Swapping side chains on a minibinder for PTS sugar transporter subunit IIA

The target, from Gammaproteobacteria: MLNDWLNADHIQLCDQVTDWQEAVTLSAQPLLQRGVITADYLTAIFQQHQALGPYYVLAPGIAMPHARPEEGAKALGLSLLKINQGVHFQSEDNDPVFVVVMLSAPDSSSHIDMISQLACSAAGDFA

The 64-residue starting binder: MTEKERIKKEILESMKEGGPAFMKVIEKYSKEALFEALTELFKEAKSEKAKAAVAILMFIVSQQ

Backbone model:
């Protein structure tokens, strides 16, 4: 059931954040508090960003921070942080970022199950 | 119909059918074309749940 991994506690709205590190940290909080990810997962994201740049900002306005599952993804989970004023993640083509989606998936088959459940509930929510 | 509009339609239809259908859409189009279509769907999404669904699809595409 999708209710446990995507509920009101996992959707956060804020007007602004100081920097990309705060944005990632805030997006991680619901998942950390519920044990969906570990602190190591968050550390791994920071380390990879510092080493490789903002590799997870793949589309305009959208950051999808992630690390390898073995680095701390304990359960299937999702959080969404919306930042009304946006924040720069140092992406040449995709800044500023207005939505940070943190995904935790212990295995790839969990993504397919998640999509199936979301498709039924979200299919009518498009223009 | 542009390729982008075709891809958007196929993505939406695949969401109604589930993940195996979406994987077939991934196989048909380039990552760049998929991201363009998904970015527009993200902007057009009417709810935070729909936005989250599109973000998950983007993540899956990024892992291929």
């Amino acid at each position: 059931m999708l209710n446990d991994w995507l509920n009101a506690d996992h959707i956060q709205l804020c007007d602004q954040v100081t920097d990309w590190q705060e944005a990632v940290t805030l997006s991680a909080q619901p998942l950390l508090q519920r044990g969906v990810i570990t602190a190591d997962y968050l550390t791994a994201i920071f380390q990879q960003h510092q080493a490789l740049g903002p590799y997870y900002v793949l589309a305009p306005g959208i950051a999808m921070p992630h690390a390898r599952p073995e680095e701390g993804a304990k359960a299937l989970g999702l959080s969404l942080l919306k930042i009304n004023q946006g924040v720069h993640f140092q992406s040449e083509d995709n800044d500023p970022v207005f939505v940070v989606v943190m995904l935790s998936a212990p295995d790839s088959s969990s993504h397919i199950d998640m999509i199936s459940q979301l498709a039924c509930s979200a299919a009518g929510d498009f223009a | 119909m542009t390729e982008k509009e075709r891809i958007k339609k196929e993505i939406l239809e695949s969401m109604k059918e589930g993940g195996p259908a979406f994987m077939k859409v991934i196989e048909k189009y380039s990552k760049e074309a998929l991201f363009e279509a998904l970015t527009e769907l993200f902007k057009e999404a009417k709810s935070e749940k729909a936005k989250a669904a599109v973000a998950i699809l983007m993540f899956i595409v990024s892992q291929q």

The binder's fourth helix lies along a largely hydrophobic target surface that includes Leu78, Val101, Leu103, Ile115 and Leu118. Several binder side chains surround target Phe126, and the loop before that helix hydrogen-bonds to target Asp125. All structures and outcomes here are computed rather than measured, with each effect judged from a predicted interface. Swaps always name binder positions, and the residues they touch are the target's.

1. Leu57 touches target Ile115, while Phe59 meets Met64, His66, Leu103 and His111. Would L57N with F59Y make the starting design bind any differently? Essentially no, by prediction, so neither is kept. Asn57 only grazes Ile115 and Tyr59 loses His111, but a new salt bridge from binder Lys49 to target Asp4 may compensate.

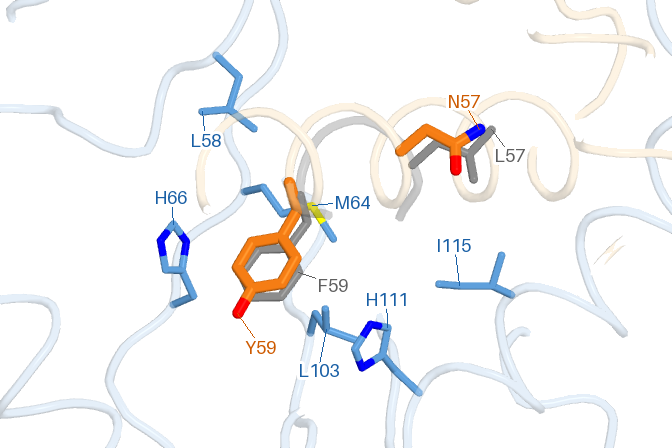
F59Y and L57N near target Met64, His66 and Ile115, with old side chains gray, new ones orange and target residues blue. Here and below, any dashes link polar atoms that lie close in one sampled model; the text counts only contacts that most of the models share.

2. Ala45 rests on target Phe126, Lys51 has no steady partner, and Ala52 grazes Leu6, Leu78 and Leu80. What do A45S, K51A and A52S do to complex formation? It is predicted to be disfavored, and the swaps are dropped. No reliable pose emerges, so it is only a guess that the serine hydroxyls suit these greasy surroundings poorly.

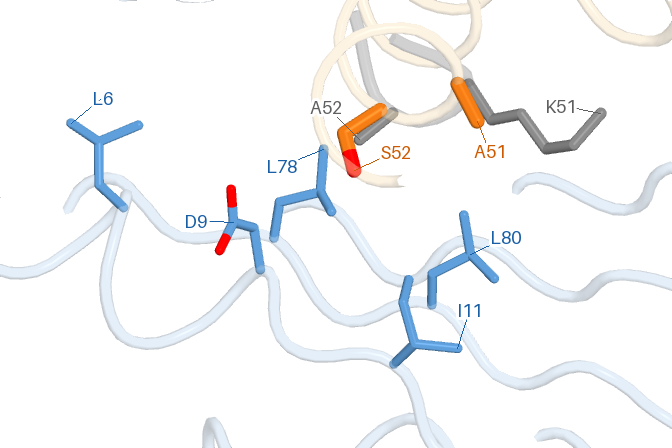
A52S and K51A near target Leu6, Leu78 and Leu80.

3. Thr39 brushes target Ala59 and Pro60, Phe42 lies against Ile62 and Val99, and Phe59 covers the patch around Met64. Do T39F, F42V and F59I affect binding? They seem to: predicted binding weakens, so the starting design stays. The binder cannot be placed with confidence, though shrinking two interface phenylalanines could leave gaps.

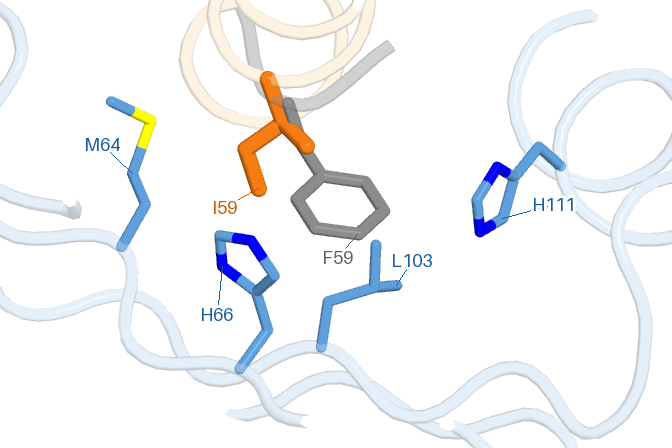
F59I beside target Met64, His66, Leu103 and His111.

4. Glu48 touches target Ile11, and Leu57 touches Ile115. If the design acquires E48D and L57M, which way does binding move? Sharply upward in the prediction, making this the best design so far. Asp48 keeps Ile11, adds Leu80 and forms a salt bridge with Lys82, while Met57 stays on Ile115. Binder Met15 also gains a backbone hydrogen bond with target Cys120. The shorter acid may place its charge better, but neither swap is tested alone.

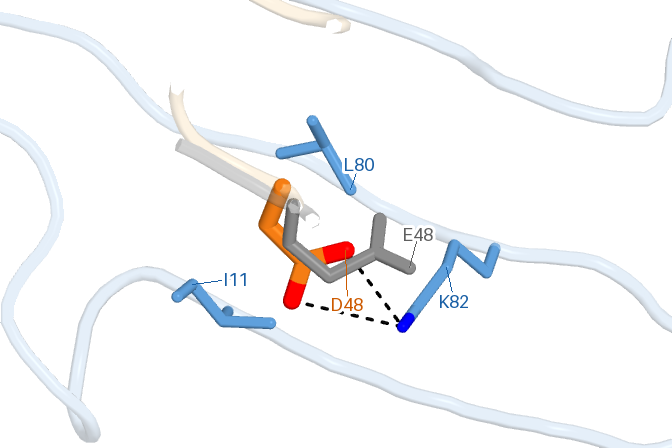
E48D with target Ile11, Leu80 and Lys82.

5. Loop residue Ser47 hydrogen-bonds to target Asp125, and Met57 leans on Ile115. Would S47N and M57I change binding relative to the best design so far? Yes, it is predicted to be weaker, and both are discarded. Each new residue keeps its partner, while binder Lys46 loses target Ala127. So small a change in contacts does not clearly explain the decline.

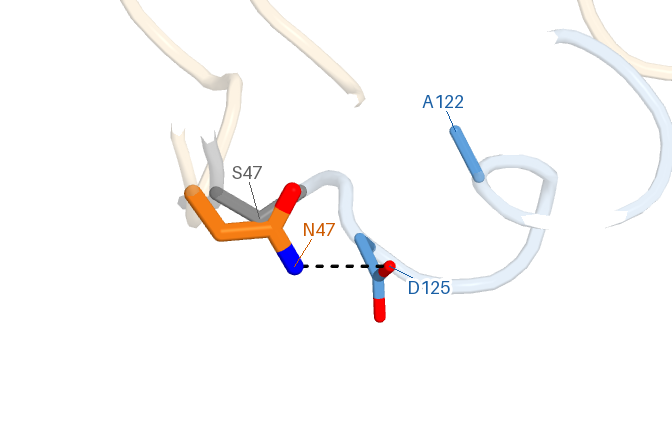
S47N near target Ala122 and Asp125.

6. Leu12 in the first helix touches target Phe126, Lys51 grazes Leu80, and Ile56 meets Met64, Leu78, Met114 and Ile115. How does complex formation respond to L12V, K51M and I56M? It is predicted to be favored, and all three carry forward. Val12 loosens its contact, Met51 lies against Lys82, and Met56 meets Leu78, Leu103 and Ile115. Flexible methionines may fit this surface better, though the credit cannot be divided.

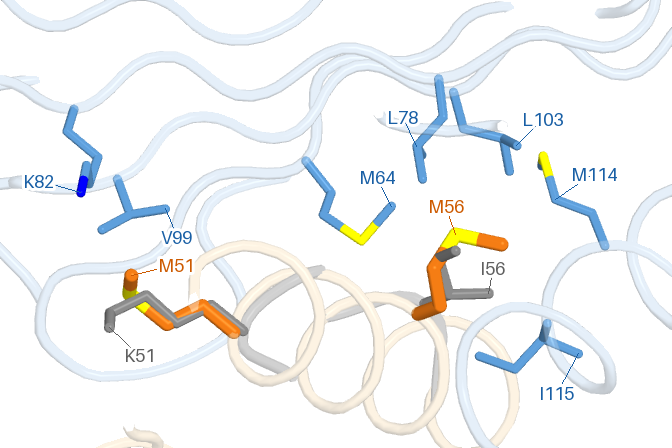
I56M and K51M among target Leu78, Lys82, Leu103 and Ile115.

7. Glu44 shares a backbone hydrogen bond with target Ala127, and Met56 sits among Leu78, Leu103 and Ile115. Do E44P and M56W affect binding? Apparently so: modelled binding weakens greatly, and neither is kept. Trp56 touches more of the target and hydrogen-bonds to His111, but Pro44 loses Ala127, and binder Ala45 leaves target Phe126. Proline, which lacks a backbone NH, may disturb the end of the third helix, and tryptophan may be too bulky.

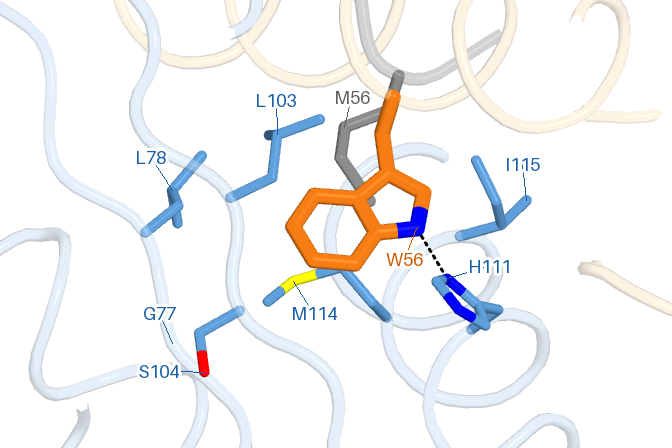
M56W among target Leu78, Leu103, His111 and Ile115.

8. Glu44 holds target Ala127, Ala45 touches Phe126, and Ala53 touches Leu118. Where would E44Y, A45K and A53F take binding? Steeply downward, by prediction, so they are dropped. Tyr44 finds no steady partner, Lys45 keeps Phe126, and Phe53 adds Ile115 and Ala119. Binder Lys46 loses its backbone bond to target Asp125 and its contact with Phe126, suggesting that the added bulk displaces the loop.

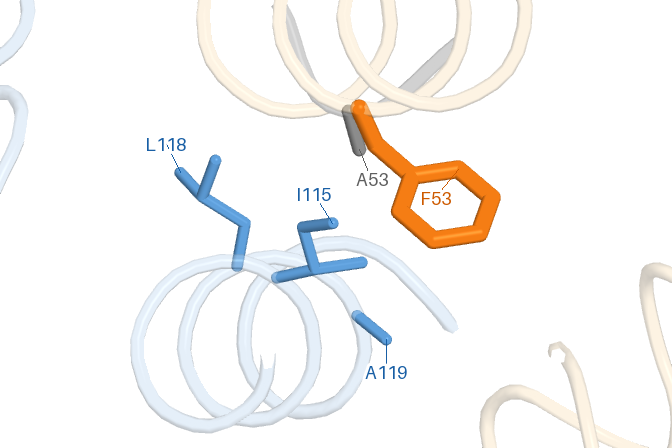
A53F beside target Ile115, Leu118 and Ala119.

9. Val12 grazes target Ala123 and Phe126, Ala52 skims the hydrophobic patch around Leu80, and Met56 meets Leu78, Leu103 and Ile115. Would V12I, A52L and M56V make a difference? Essentially none is predicted, and the best design so far stands. Ile12 and Leu52 make firmer contacts, and Val56 adds Met114. Loss of the salt bridge between binder Lys49 and target Asp4 may offset the extra packing.

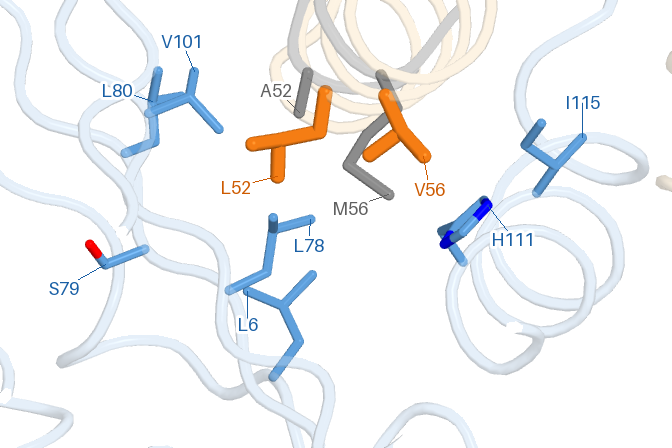
M56V and A52L near target Leu6, Leu78, Leu80 and Ile115.

10. Asp48 pairs with target Lys82, while Lys49 pairs with Asp4 and lies against Leu6 and Leu118. What do D48I and K49N mean for complex formation? It is predicted to be strongly disfavored, and both are rejected. Ile48 retains Ile11 and Leu80, Asn49 makes only glancing contacts, and both salt bridges vanish. Losing charge pairing and packing together is the likely cost.

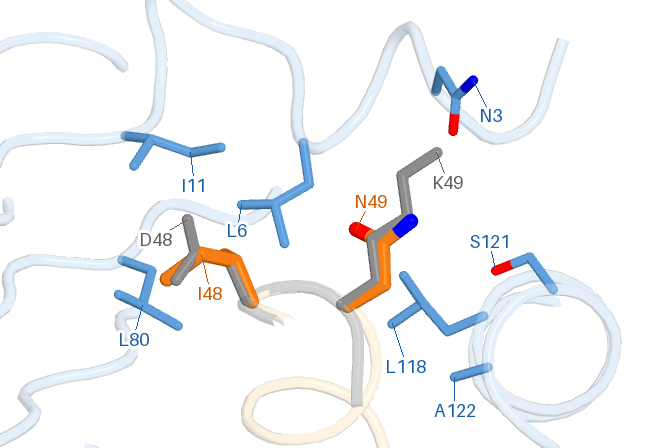
D48I and K49N near target Leu6, Ile11, Leu80 and Leu118.

11. Phe42 rests on target Ile62 and Val99, and Ala50 on Phe126. Do F42Y and A50G matter? They seem to: computed binding falls sharply, so neither stays. Tyr42 keeps its partners, but Gly50 scarcely reaches Phe126, the backbone bond to target Ala127 disappears, and bonding to Asp125 rearranges. Glycine may loosen the start of the fourth helix, or the tyrosine hydroxyl may be costly to bury.

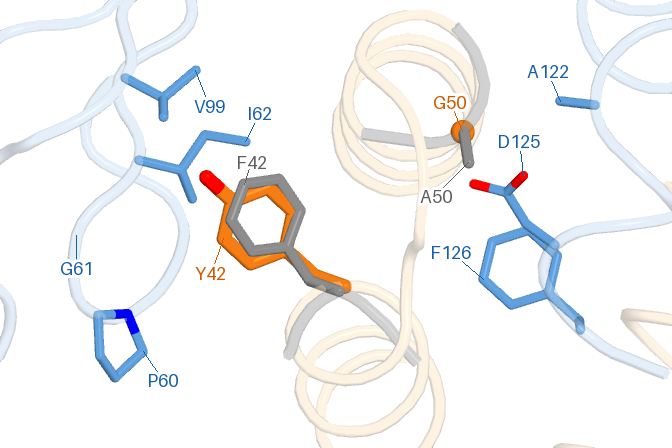
F42Y and A50G with target Ile62, Val99, Asp125 and Phe126.

12. Lys49 contacts target Asp4, Leu6 and Leu118, and Ile60 touches Ile115. With K49I and I60Y, which way would binding go? Upward, the prediction says, and this becomes the best design so far. Ile49 gives up the salt bridge but keeps both leucines and adds Ala122, while Tyr60 spans Ile112 and Ile115. Broader hydrophobic coverage from the pair plausibly outweighs the lost charge.

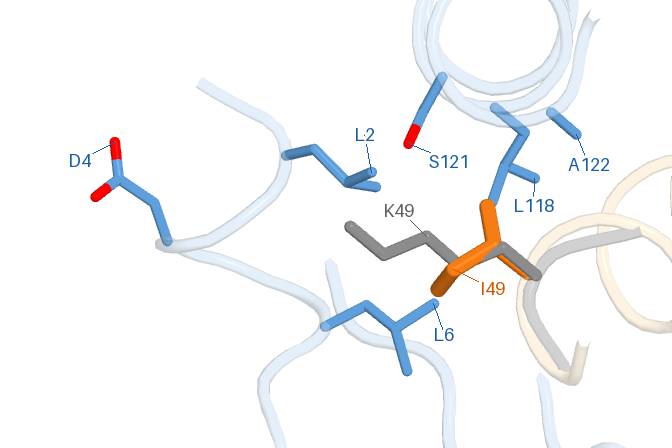
K49I among target Asp4, Leu6, Leu118 and Ala122.

13. Lys16 now only brushes target Ala123, and Phe35 in the third helix touches Leu58. Would K16R and F35M alter binding? Not appreciably in the prediction, and they are set aside. Both contacts persist, suggesting that Leu58 accepts either hydrophobic partner.

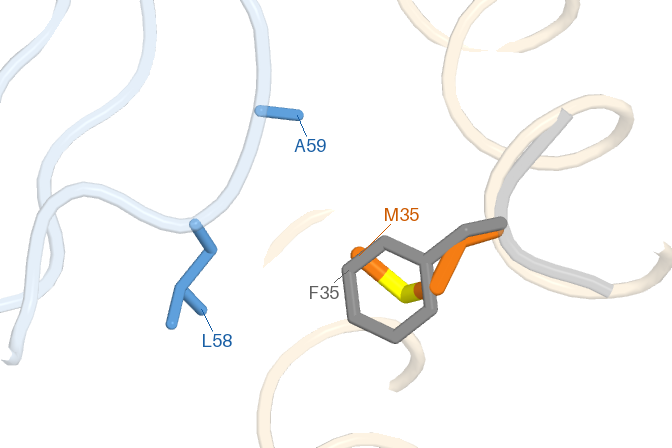
F35M beside target Leu58 and Ala59.

14. Pro20 in the second helix grazes target Ile112 and Ser116, while Glu40 has no steady partner. What follows for complex formation from P20E and E40D? It is predicted to be unaffected, and neither is adopted. Neither new acid holds a target contact, so these positions probably contribute little.

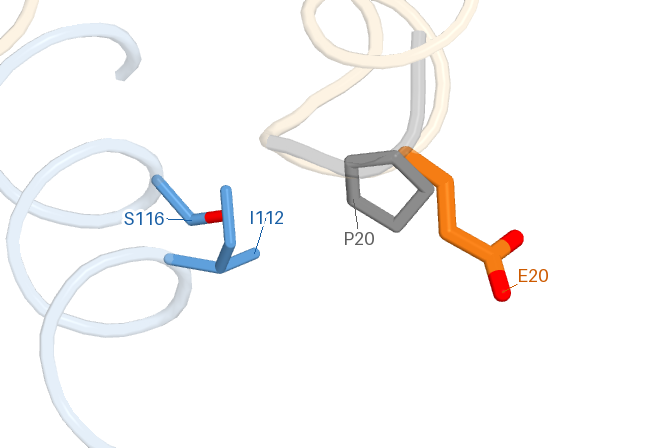
P20E near target Ile112 and Ser116.

15. Ala52 skims the target's leucines, Met56 now meets Met64, Leu103, His111, Ile115 and Leu118, and Met57 touches Ile115. Do A52V, M56K and M57F affect binding? They appear to: predicted binding is far weaker, and all are discarded. Val52 packs more closely, Phe57 adds Ala119, and Lys56 hydrogen-bonds to His111 but loses Leu103. Burying lysine's charge is a plausible penalty, though crowding from the other swaps may contribute.

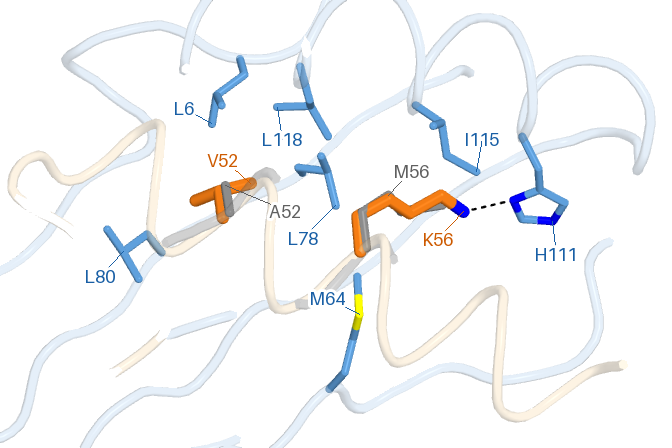
M56K and A52V among target Leu6, Met64, His111 and Leu118.

16. Glu13 and Glu40 lack steady partners, and Lys16 brushes target Ala123. Where would E13R, K16R and E40D move binding? Probably nowhere: the prediction stays flat, and none is kept. Contacts at these positions are unchanged, so even the charge reversal likely lies too far out to matter.

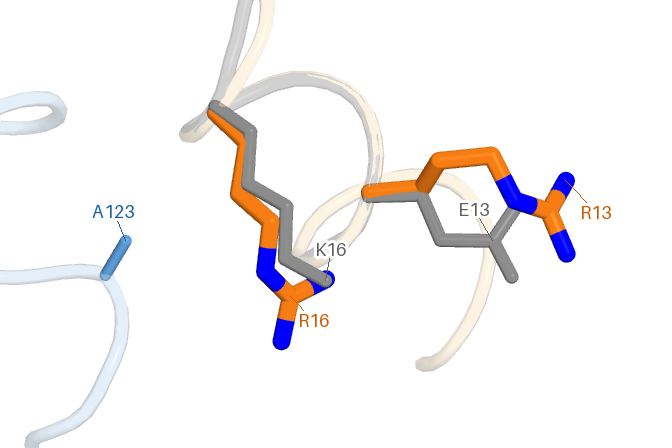
K16R and E13R with target Ala123.

17. Lys9 has no lasting target contact, and Lys16 just reaches Ala123. Would K9R and K16R leave binding any different? Essentially no, as computed, so the best design so far remains. Arg9 finds no partner and Arg16 still grazes Ala123, as might be expected of peripheral swaps that preserve charge.

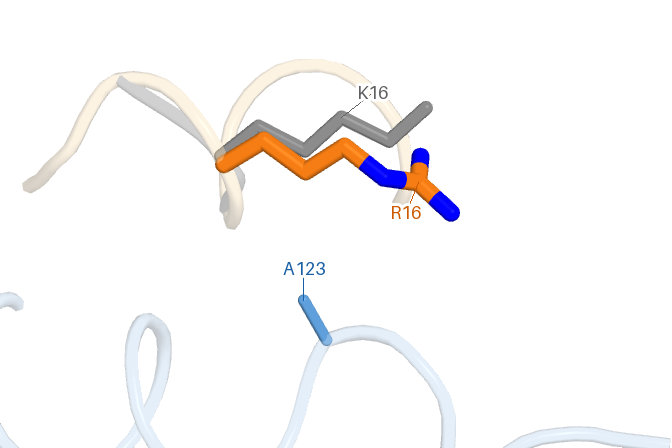
K16R beside target Ala123.

The overall best design comes from step 12 and carries L12V, E48D, K49I, K51M, I56M, L57M and I60Y. Its interface is modelled with confidence, and it is predicted to bind far better than the start.

Its sequence: MTEKERIKKEIVESMKEGGPAFMKVIEKYSKEALFEALTELFKEAKSDIAMAAVAMMMFYVSQQ

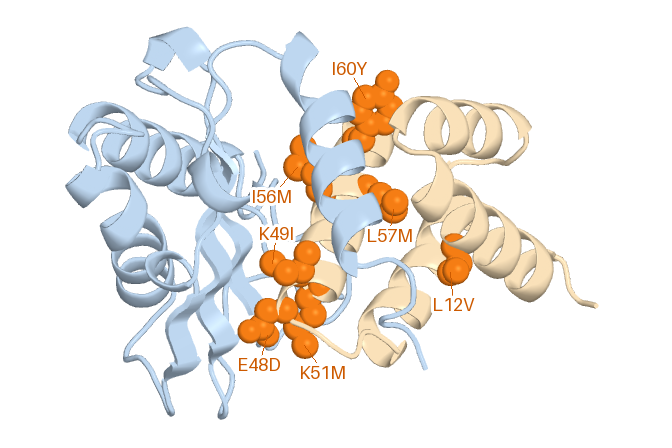
The final complex, with the target pale blue, the binder pale orange and side chains that differ from the start as orange spheres.

What does this target want from a binder? The predictions favor a mostly hydrophobic fourth helix, with binder Asp48 positioned to pair with target Lys82. Along that helix, Ile49 covers target Leu6 and Leu118, flexible Met56 and Met57 meet Ile115, and aromatic Phe59 and Tyr60 cover the patches around Met64 and Ile112. Binder Phe42 adds a nonpolar ring against target Ile62 and Val99.

They also favor enclosing target Phe126 with binder Met15, Leu41, Ala45, Ala50 and Val54, while binder Glu44, Lys46 and Ser47 hydrogen-bond to the target residues on either side of it.

Because swaps come in groups, the warnings are tentative. The predictions argue against proline, glycine or added bulk around the binder loop at 45 to 47, against tryptophan or lysine at 56, and against removing the acid at 48 or shrinking the rings at 42 and 59. Extra contacts alone do not ensure better predicted binding, especially when they bury a charge or come at the cost of the loop's hydrogen bonds.